Side-chain replacements in a nanobody against a PqqD family chaperone

The starting design was a 116-residue nanobody modelled against a PqqD family peptide modification chaperone from Actinomycetota. No experimental measurements entered this work, so every structure and binding effect is a computational prediction.

Target sequence: MTISADTVVGRADVVWRRTFDRVLVRVPGEGVVVELAGTAVALWDRVEQPCRFDDLCAELAGRHGADLGTVTADVAAAVGELTAGGVLDGG

Starting nanobody: QVQLVESGGGLVRTGGSLRLSCAASGSTLSKFIFKWYRQAPGLQREWIATISYSGIIRYASSVEGRFTGSRENEETVYLYLNNLEPEDTAVYYCEVVDLGRGESYWGQGTQVTVSS

A model of the two together, with the target as the first chain:
């Protein structure tokens, strides 16, 4: 799964609700419910305003002092999954 | 070789709760996706939840709001079953997808029985 550095990632037009430590998302027409937990919540929070993919990765890597290459792979997987599911726009 | 242990099933009254667990071991460099299924007597196996590596949890609409997935760590997940009903009686299975090897593994299942 490949996302270019300059791809703008943002939230899709979905119904969502923040609980204590999670985000519950309903995508119109879907027979499944999506819940974001852990680092996926941090990703969701960061894209409240649309954000370039490379900036998103750099910010999340900096938060924990984590290896940028590893974080980039993890974020790409998450963005890909959420975009395919209609939760995010981008790519 | 990935080894998989499911636990937490049992007999509970209507309205009760259980916590199922699925622990995968034997591959320290692999990323795991955990999927939960159930199979009631005489029915097809039904997917109920997926806990992805990315912290994204998907639920079948049939269990939404009552079941909650949680990832304890890279090798262990929980499925919290709340407000159980007799229709939830089934053998619950965990499937673990080892992304590093491109393989999946199944547990033996754990029985959940909900009495009236």
């Amino acid at each position: 799964m490949t996302i270019s550095a300059d791809t703008v990632v943002g939230r899709a037009d979905v119904v969502w609700r923040r609980t204590f430590d999670r985000v519950l998302v309903r995508v119109p027409g879907e027979g499944v419910v999506v819940e974001l937990a852990g680092t996926a919540v941090a990703l969701w929070d960061r894209v409240e305003q649309p954000c370039r993919f490379d900036d998103l990765c750099a910010e999340l890597a900096g938060r924990h002092g984590a290896d940028l290459g590893t974080v980039t792979a993890d974020v790409a997987a998450a963005v890909g999954e959420l975009t395919a599911g209609g939760v995010l726009d981008g790519g | 070789q990935v080894q998989l242990v499911e636990s937490g099933g049992g007999l509970v009254r209507t309205g009760g709760s259980l916590r199922l667990s699925c622990a995968a071991s034997g591959s320290t460099l692999s990323k795991f996706i955990f999927k939960w299924y159930r199979q009631a007597p005489g029915l097809q196996r039904e997917w109920i939840a997926t806990i992805s590596y990315s912290g994204i949890i998907r639920y079948a609409s049939s269990v939404e709001g009552r079941f909650t997935g949680s990832r304890e760590n890279e090798e262990t997940v929980y499925l919290y079953l709340n407000n159980l009903e007799p229709e939830d009686t089934a053998v619950y299975y965990c499937e673990v997808v080892d992304l590093g090897r491109g393989e999946s593994y199944w547990g033996q299942g754990t029985q959940v029985t909900v009495s009236s």

Numbering runs sequentially along each chain and follows no antibody scheme. The binder sat with CDR2 alongside a target strand, its Gly55, Ile57 and Tyr59 making backbone hydrogen bonds to target Ala37, Glu35 and Val33. The Tyr59 side chain also packed and hydrogen-bonded against Glu35. Binder Ile56 lay among Leu36 of that strand and Ala78, Glu81 and Leu82 of a helix. Along the helix, binder Ser52 hydrogen-bonded to Glu81, Tyr53 rested on Asp74, Ser54 touched Ala78, and Lys31 of CDR1 formed a salt bridge with Asp74.

Binder Arg58 and framework Trp47 covered target Val32. Elsewhere in the framework, Ser61 and Gly69 hydrogen-bonded to the target's loop residues Gly31 and Arg22, while Glu64 paired with Arg26 and leaned on Val33. Each round made replacements in the binder of the best design so far, called the incumbent.

In round 1, changing lysine 31 to histidine, serine 52 to arginine, tyrosine 53 to histidine and isoleucine 57 to threonine was predicted to strongly disfavor binding. The variant found no reliable placement on the target. Histidine is mostly uncharged and would poorly replace lysine beside target Asp74, though any of these replacements could have contributed.

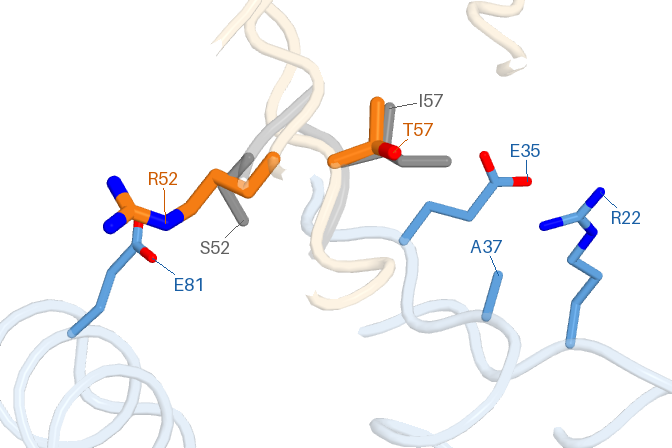
Isoleucine 57 to threonine and serine 52 to arginine near target Glu35 and Glu81, with old side chains gray, new ones orange and target residues blue. Only one of the repeated predictions is pictured each time, with dashes for its possible hydrogen bonds; the discussion ignores those that don't recur across predictions.

Round 2 took isoleucine 56 to threonine and tyrosine 59 to histidine, and the expected effect on affinity was severely detrimental. The binding geometry became uncertain. Threonine plausibly put too small and polar a group among target Leu36, Ala78 and Leu82, while histidine offered less reach toward Glu35.

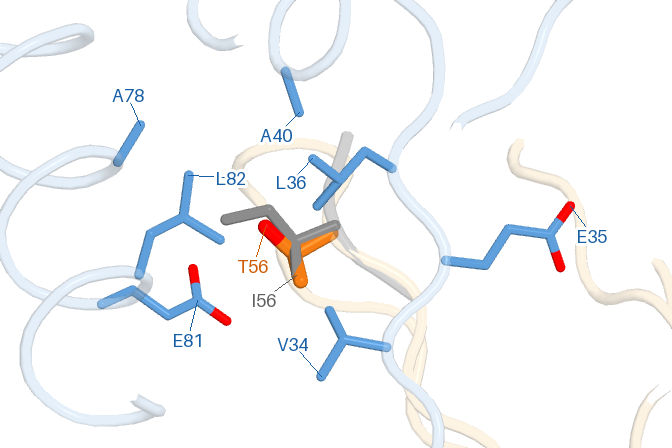
Isoleucine 56 to threonine among target Leu36, Ala78, Glu81 and Leu82.

Round 3 changed isoleucine 56 to tyrosine and tyrosine 59 to isoleucine, which, per the model, probably lowered affinity sharply. No dependable complex emerged. A tyrosine ring may have been too large for the space between strand and helix, and isoleucine could not supply a side-chain hydrogen bond to target Glu35.

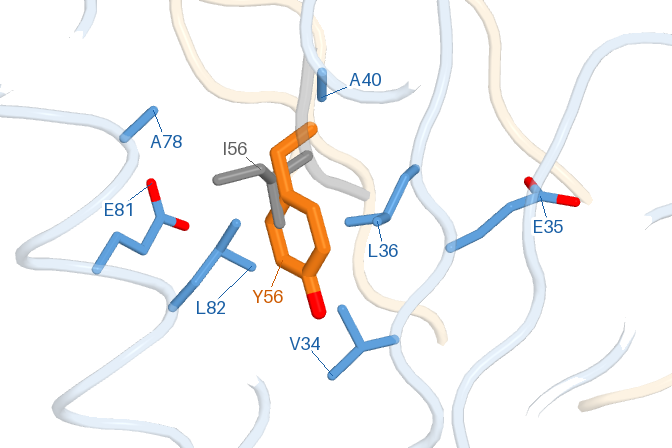
Isoleucine 56 to tyrosine, laid onto the earlier pose near target Leu36, Ala78 and Leu82.

After round 4 changed tyrosine 53 to isoleucine, serine 54 to tryptophan, isoleucine 56 to phenylalanine and isoleucine 57 to methionine, predicted affinity was much lower. The binder's position was unresolved. Crowding seemed possible, since large rings had replaced both residues that touched target Ala78.

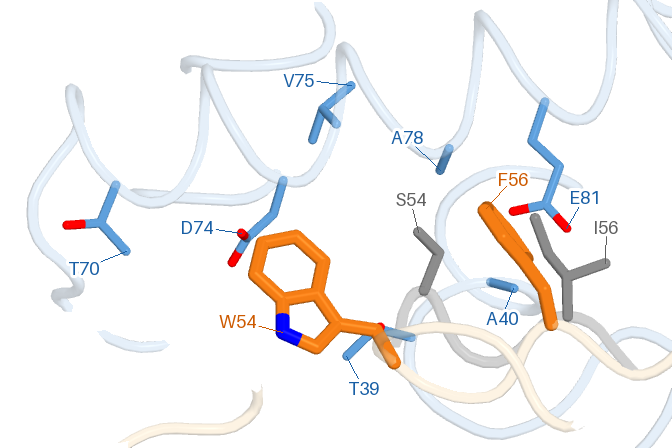
Serine 54 to tryptophan and isoleucine 56 to phenylalanine, laid onto the earlier pose near target Asp74, Ala78 and Glu81.

The round 5 variant, with serine 52 to glutamate, tyrosine 53 to methionine, isoleucine 56 to tyrosine and tyrosine 59 to serine, performed far worse than the incumbent in the predictions. It could not be placed with any certainty. Glutamate would be expected to repel target Glu81, and serine left little to pack on Glu35. The starting design remained the incumbent.

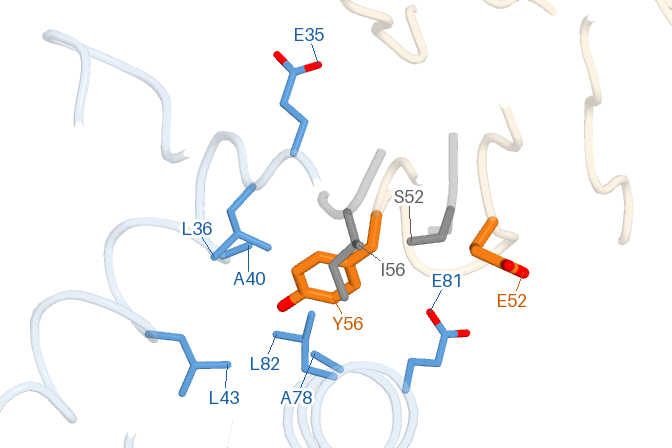
Isoleucine 56 to tyrosine and serine 52 to glutamate near target Leu36, Glu81 and Leu82.

Following serine 52 to threonine and arginine 58 to lysine in round 6, the modelled complex was more stable. Lys58 kept arginine's packing on target Val32 and added packing and a salt bridge with Glu81, which Thr52 now only grazed. Binder Ile57 gained packing on Glu35, while Ser54 loosened from Ala78 and Ile56 from Leu36. Lysine's hydrocarbon stem and charged tip suited neighboring valine and glutamate, a likely but unisolated source of the gain. This variant became the incumbent.

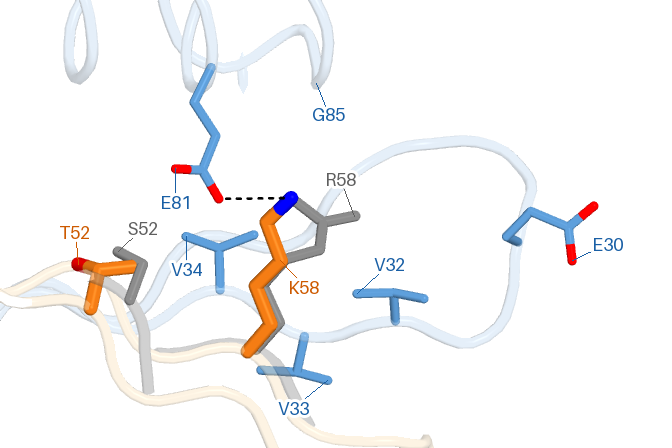
Arginine 58 to lysine and serine 52 to threonine near target Val32 and Glu81.

In round 7, tyrosine 53 to arginine with glycine 55 to alanine was computed to disfavor binding. Arg53 turned a glancing contact with target Asp74 into a salt bridge, and Ala55 packed on Ala37 while keeping the backbone bond. Binder Ser54 regained Ala78, and Ile56 exchanged Glu81 for Leu36. These contacts did not clearly explain the loss, although glycine may allow a backbone shape that alanine strains.

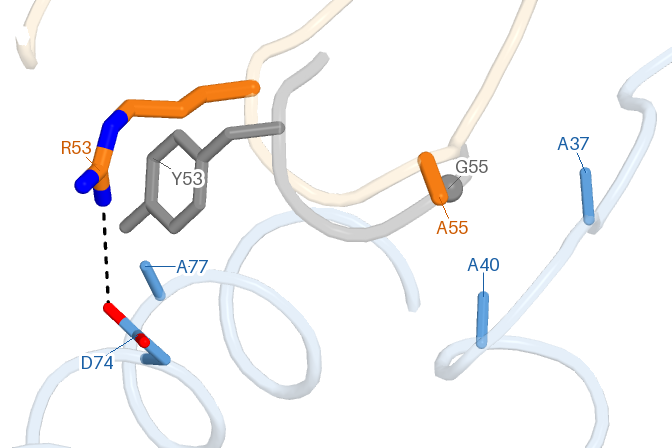
Glycine 55 to alanine and tyrosine 53 to arginine beside target Ala37 and Asp74.

Round 8 paired isoleucine 57 to leucine with tyrosine 59 to histidine, and the predicted effect on affinity was detrimental. Leu57 preserved isoleucine's contacts, but His59 gave up the hydrogen bond and packing with target Glu35 and lay on Val33. Binder Thr52 and Tyr53 moved closer against the helix, while the Lys31 salt bridge, the Gly55 backbone bond and Ile56 packing on Glu81 disappeared. The loop appeared to have shifted.

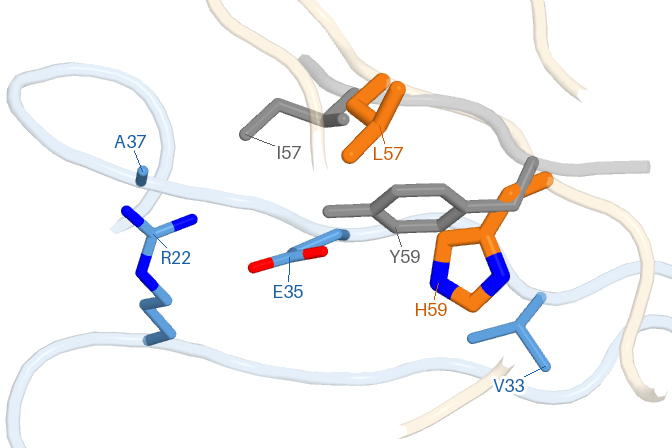
Tyrosine 59 to histidine and isoleucine 57 to leucine along target Val33 and Glu35.

Round 9 introduced glycine 55 to tyrosine and tyrosine 59 to glutamate, which the model suggested would greatly reduce affinity. Both backbone bonds survived, Tyr55 packed on target Ala37, and Ile56 regained Leu36. Glu59, however, put a negative charge next to target Glu35, where tyrosine had packed and hydrogen-bonded. Repulsion probably added to any cost of losing the glycine.

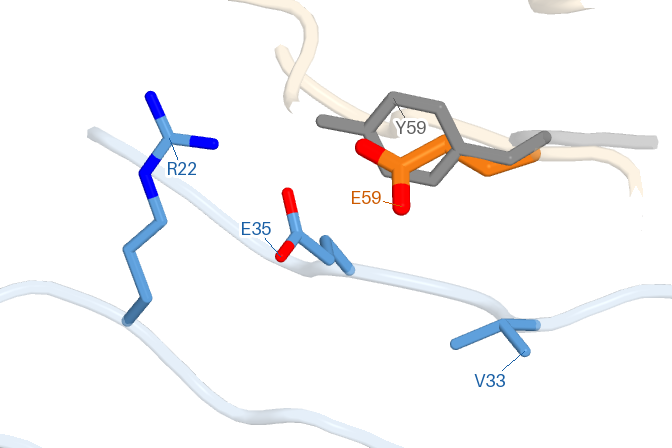
Tyrosine 59 to glutamate near target Arg22, Val33 and Glu35.

After threonine 28 to isoleucine and serine 54 to asparagine in round 10, the computed affinity was higher. Position 28 in CDR1 had no persistent target contact before or after. Asn54 brushed the target much as serine had, now also reaching Asp74, Ala77 and Glu81 and leaving Ala37. Such light contacts left the gain unexplained. Both replacements were carried forward.

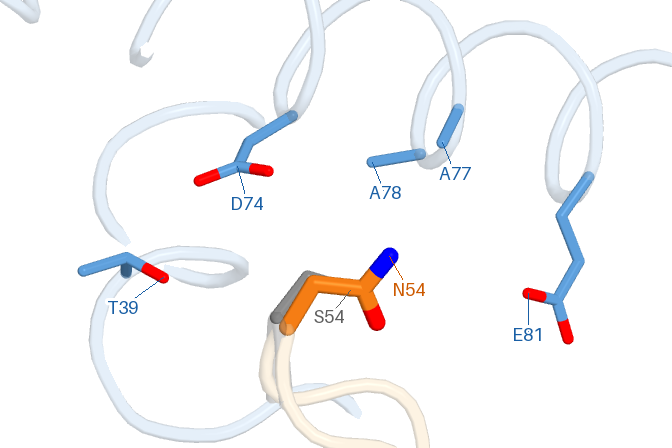
Serine 54 to asparagine near target Asp74, Ala78 and Glu81.

The round 11 variant, lysine 58 to phenylalanine with tyrosine 59 to tryptophan, was predicted to perform worse than the incumbent. Phe58 covered target Val32 and Val34 but could not form the Glu81 salt bridge. Trp59 still hydrogen-bonded to Glu35, though its packing moved to Val33. Binder Ile56 traded Glu81 for Leu36, and Gly69 released Arg22. New hydrogen bonds from Asn54 to Glu81 and Ser61 to Gly31 apparently did not compensate.

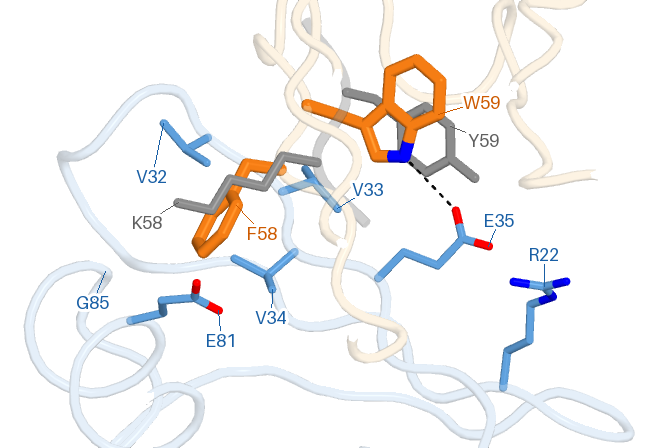
Tyrosine 59 to tryptophan and lysine 58 to phenylalanine near target Val32, Glu35 and Glu81.

Following isoleucine 56 to leucine and lysine 58 to methionine in round 12, the predicted complex was far less stable. Leu56 contacted target Leu36 and Leu82 but left Ala78 and Glu81. Met58 moved from Val32 to Val34, without the salt bridge. Binder Tyr59 lost its Glu35 packing and Gly69 its bond to Arg22, although Tyr53 and Asn54 gained hydrogen bonds to Asp74. Both side-chain branching at 56 and charge at 58 may have mattered.

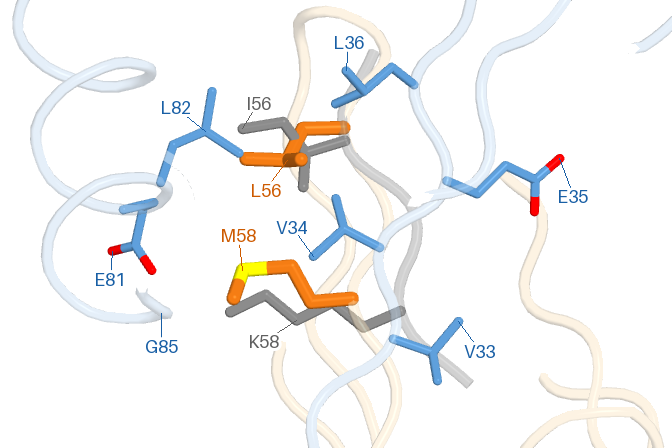
Isoleucine 56 to leucine and lysine 58 to methionine near target Val34, Glu81 and Leu82.

In round 13, changing tyrosine 53 to lysine, asparagine 54 to lysine, isoleucine 57 to histidine and tyrosine 59 to lysine heavily disfavored modelled binding. No trustworthy arrangement was obtained. Although target Glu35, Asp74 and Glu81 are acidic, the added positive charge apparently could not substitute for the original side chains.

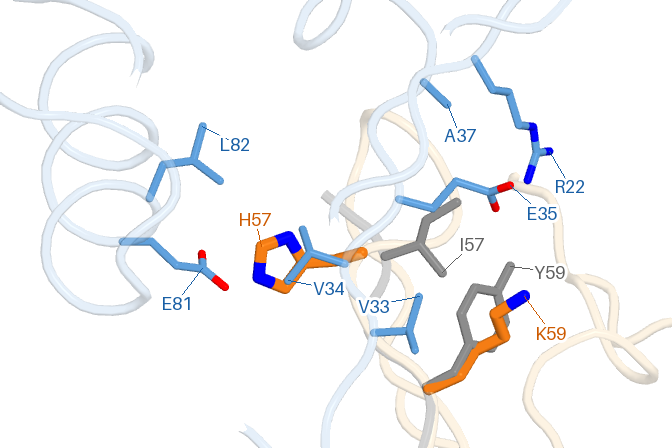
Isoleucine 57 to histidine and tyrosine 59 to lysine, laid onto the earlier pose near target Val33 and Glu35.

Round 14 combined threonine 52 to isoleucine, tyrosine 53 to leucine, asparagine 54 to arginine and glycine 55 to valine, with a markedly detrimental predicted effect on affinity. Ile52 packed on target Glu81, Leu53 on Asp74, and Val55 on Ala37 and Ala40, while Arg54 found no lasting partner. Meanwhile binder Ile56 and Lys58 lost their packing on Glu81, and Ile57 on Glu35. Bulk at the loop's tip may have displaced the residues that followed it.

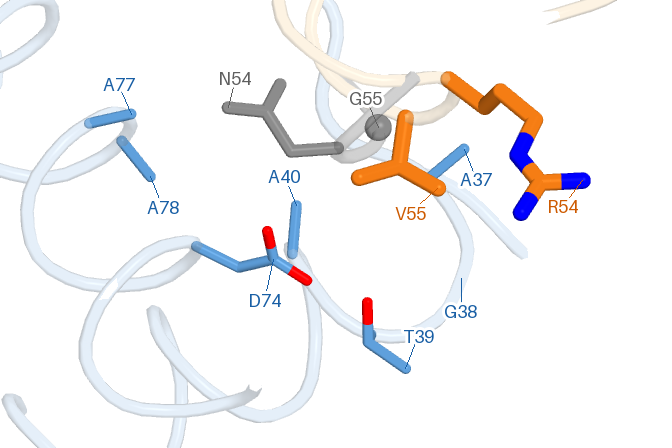
Glycine 55 to valine and asparagine 54 to arginine near target Ala37, Ala40 and Asp74.

Round 15 changed leucine 29 to serine, phenylalanine 34 to glutamate, tyrosine 53 to tryptophan and arginine 101 to threonine, which, according to the model, probably boosted affinity. Trp53 packed on target Asp74, where tyrosine had only skimmed, perhaps because its ring is broader. Lys58 lost its packing on Glu81 but kept the salt bridge. The other replacements, in CDR1 and CDR3, made no steady contact, yet indirect contributions could not be excluded. The whole set passed into the new incumbent.

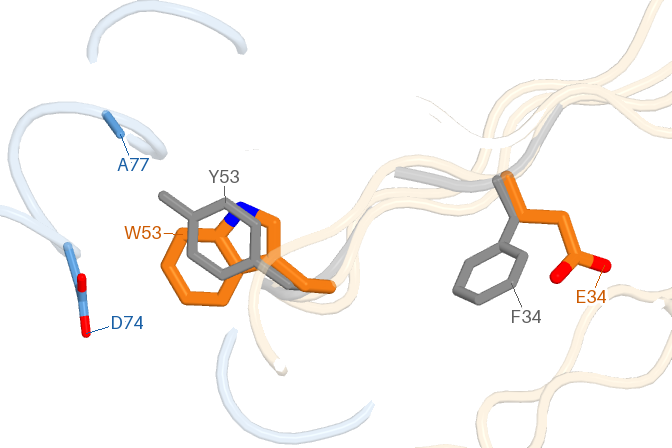
Tyrosine 53 to tryptophan and phenylalanine 34 to glutamate, with target Asp74 and Ala77.

After isoleucine 33 to threonine and glutamate 103 to aspartate in round 16, predicted affinity was about the same. Neither binder position, in CDR1 and CDR3 respectively, engaged the target consistently with either side chain. The incumbent was kept.

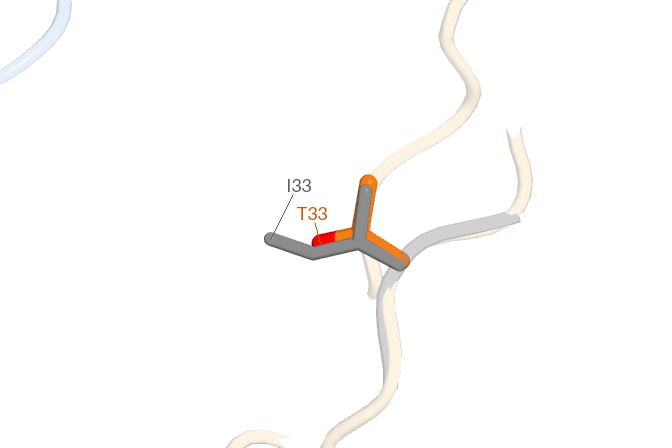
Isoleucine 33 to threonine, with no target residue close enough to draw.

The round 17 variant, isoleucine 57 to alanine with tyrosine 59 to methionine, fared far worse than the incumbent in the computation. Its placement was unreliable. Both original side chains had packed on target Glu35, and alanine is less inclined than isoleucine to form a strand, so the backbone pairing may also have suffered.

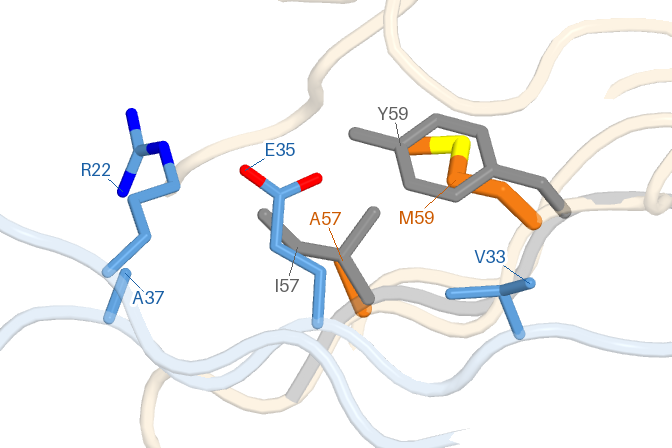
Tyrosine 59 to methionine and isoleucine 57 to alanine near target Val33 and Glu35.

The best design overall was that of round 15, which had a confidently modelled interface and was predicted to bind far better than the start. It carried Ile28, Ser29, Glu34, Thr52, Trp53, Asn54, Lys58 and Thr101 as replacements.

Final nanobody: QVQLVESGGGLVRTGGSLRLSCAASGSISSKFIEKWYRQAPGLQREWIATITWNGIIKYASSVEGRFTGSRENEETVYLYLNNLEPEDTAVYYCEVVDLGTGESYWGQGTQVTVSS

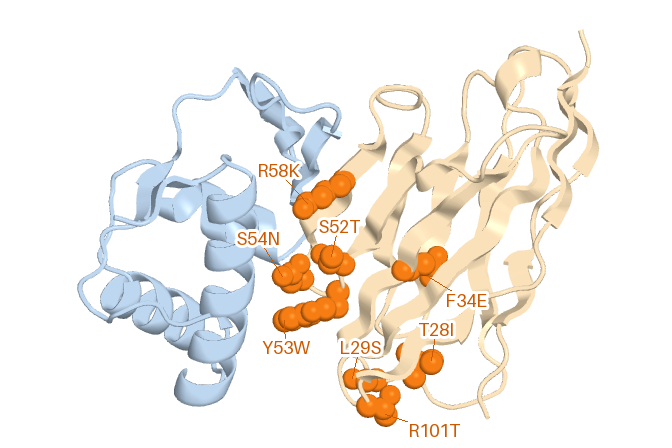
The whole final complex, with the target pale blue, the binder pale orange and side chains that differ from the start as orange spheres.

For this target, the predictions favored a CDR2 paired backbone to backbone with the Val33 to Ala37 strand. They favored glycine at binder position 55, a branched, nonpolar isoleucine at 56 against the target helix, and isoleucine at 57 with tyrosine at 59 against target Glu35. Every variant altering any of these lost ground, although none was tested alone. The best design also had lysine at 58 spanning target Val32 and Glu81, a broad aromatic at 53 and lysine at 31 on Asp74, and modest polar residues at 52 and 54. It retained the framework contacts of Trp47, Ser61, Glu64 and Gly69.

The predictions argued against acidic side chains facing target Glu35 or Glu81, added bulk at binder positions 55 and 56, uncharged residues at 58, and loading CDR2 with positive charge. New contacts at the loop's tip were no sure sign of progress when existing ones along the strand and helix were lost.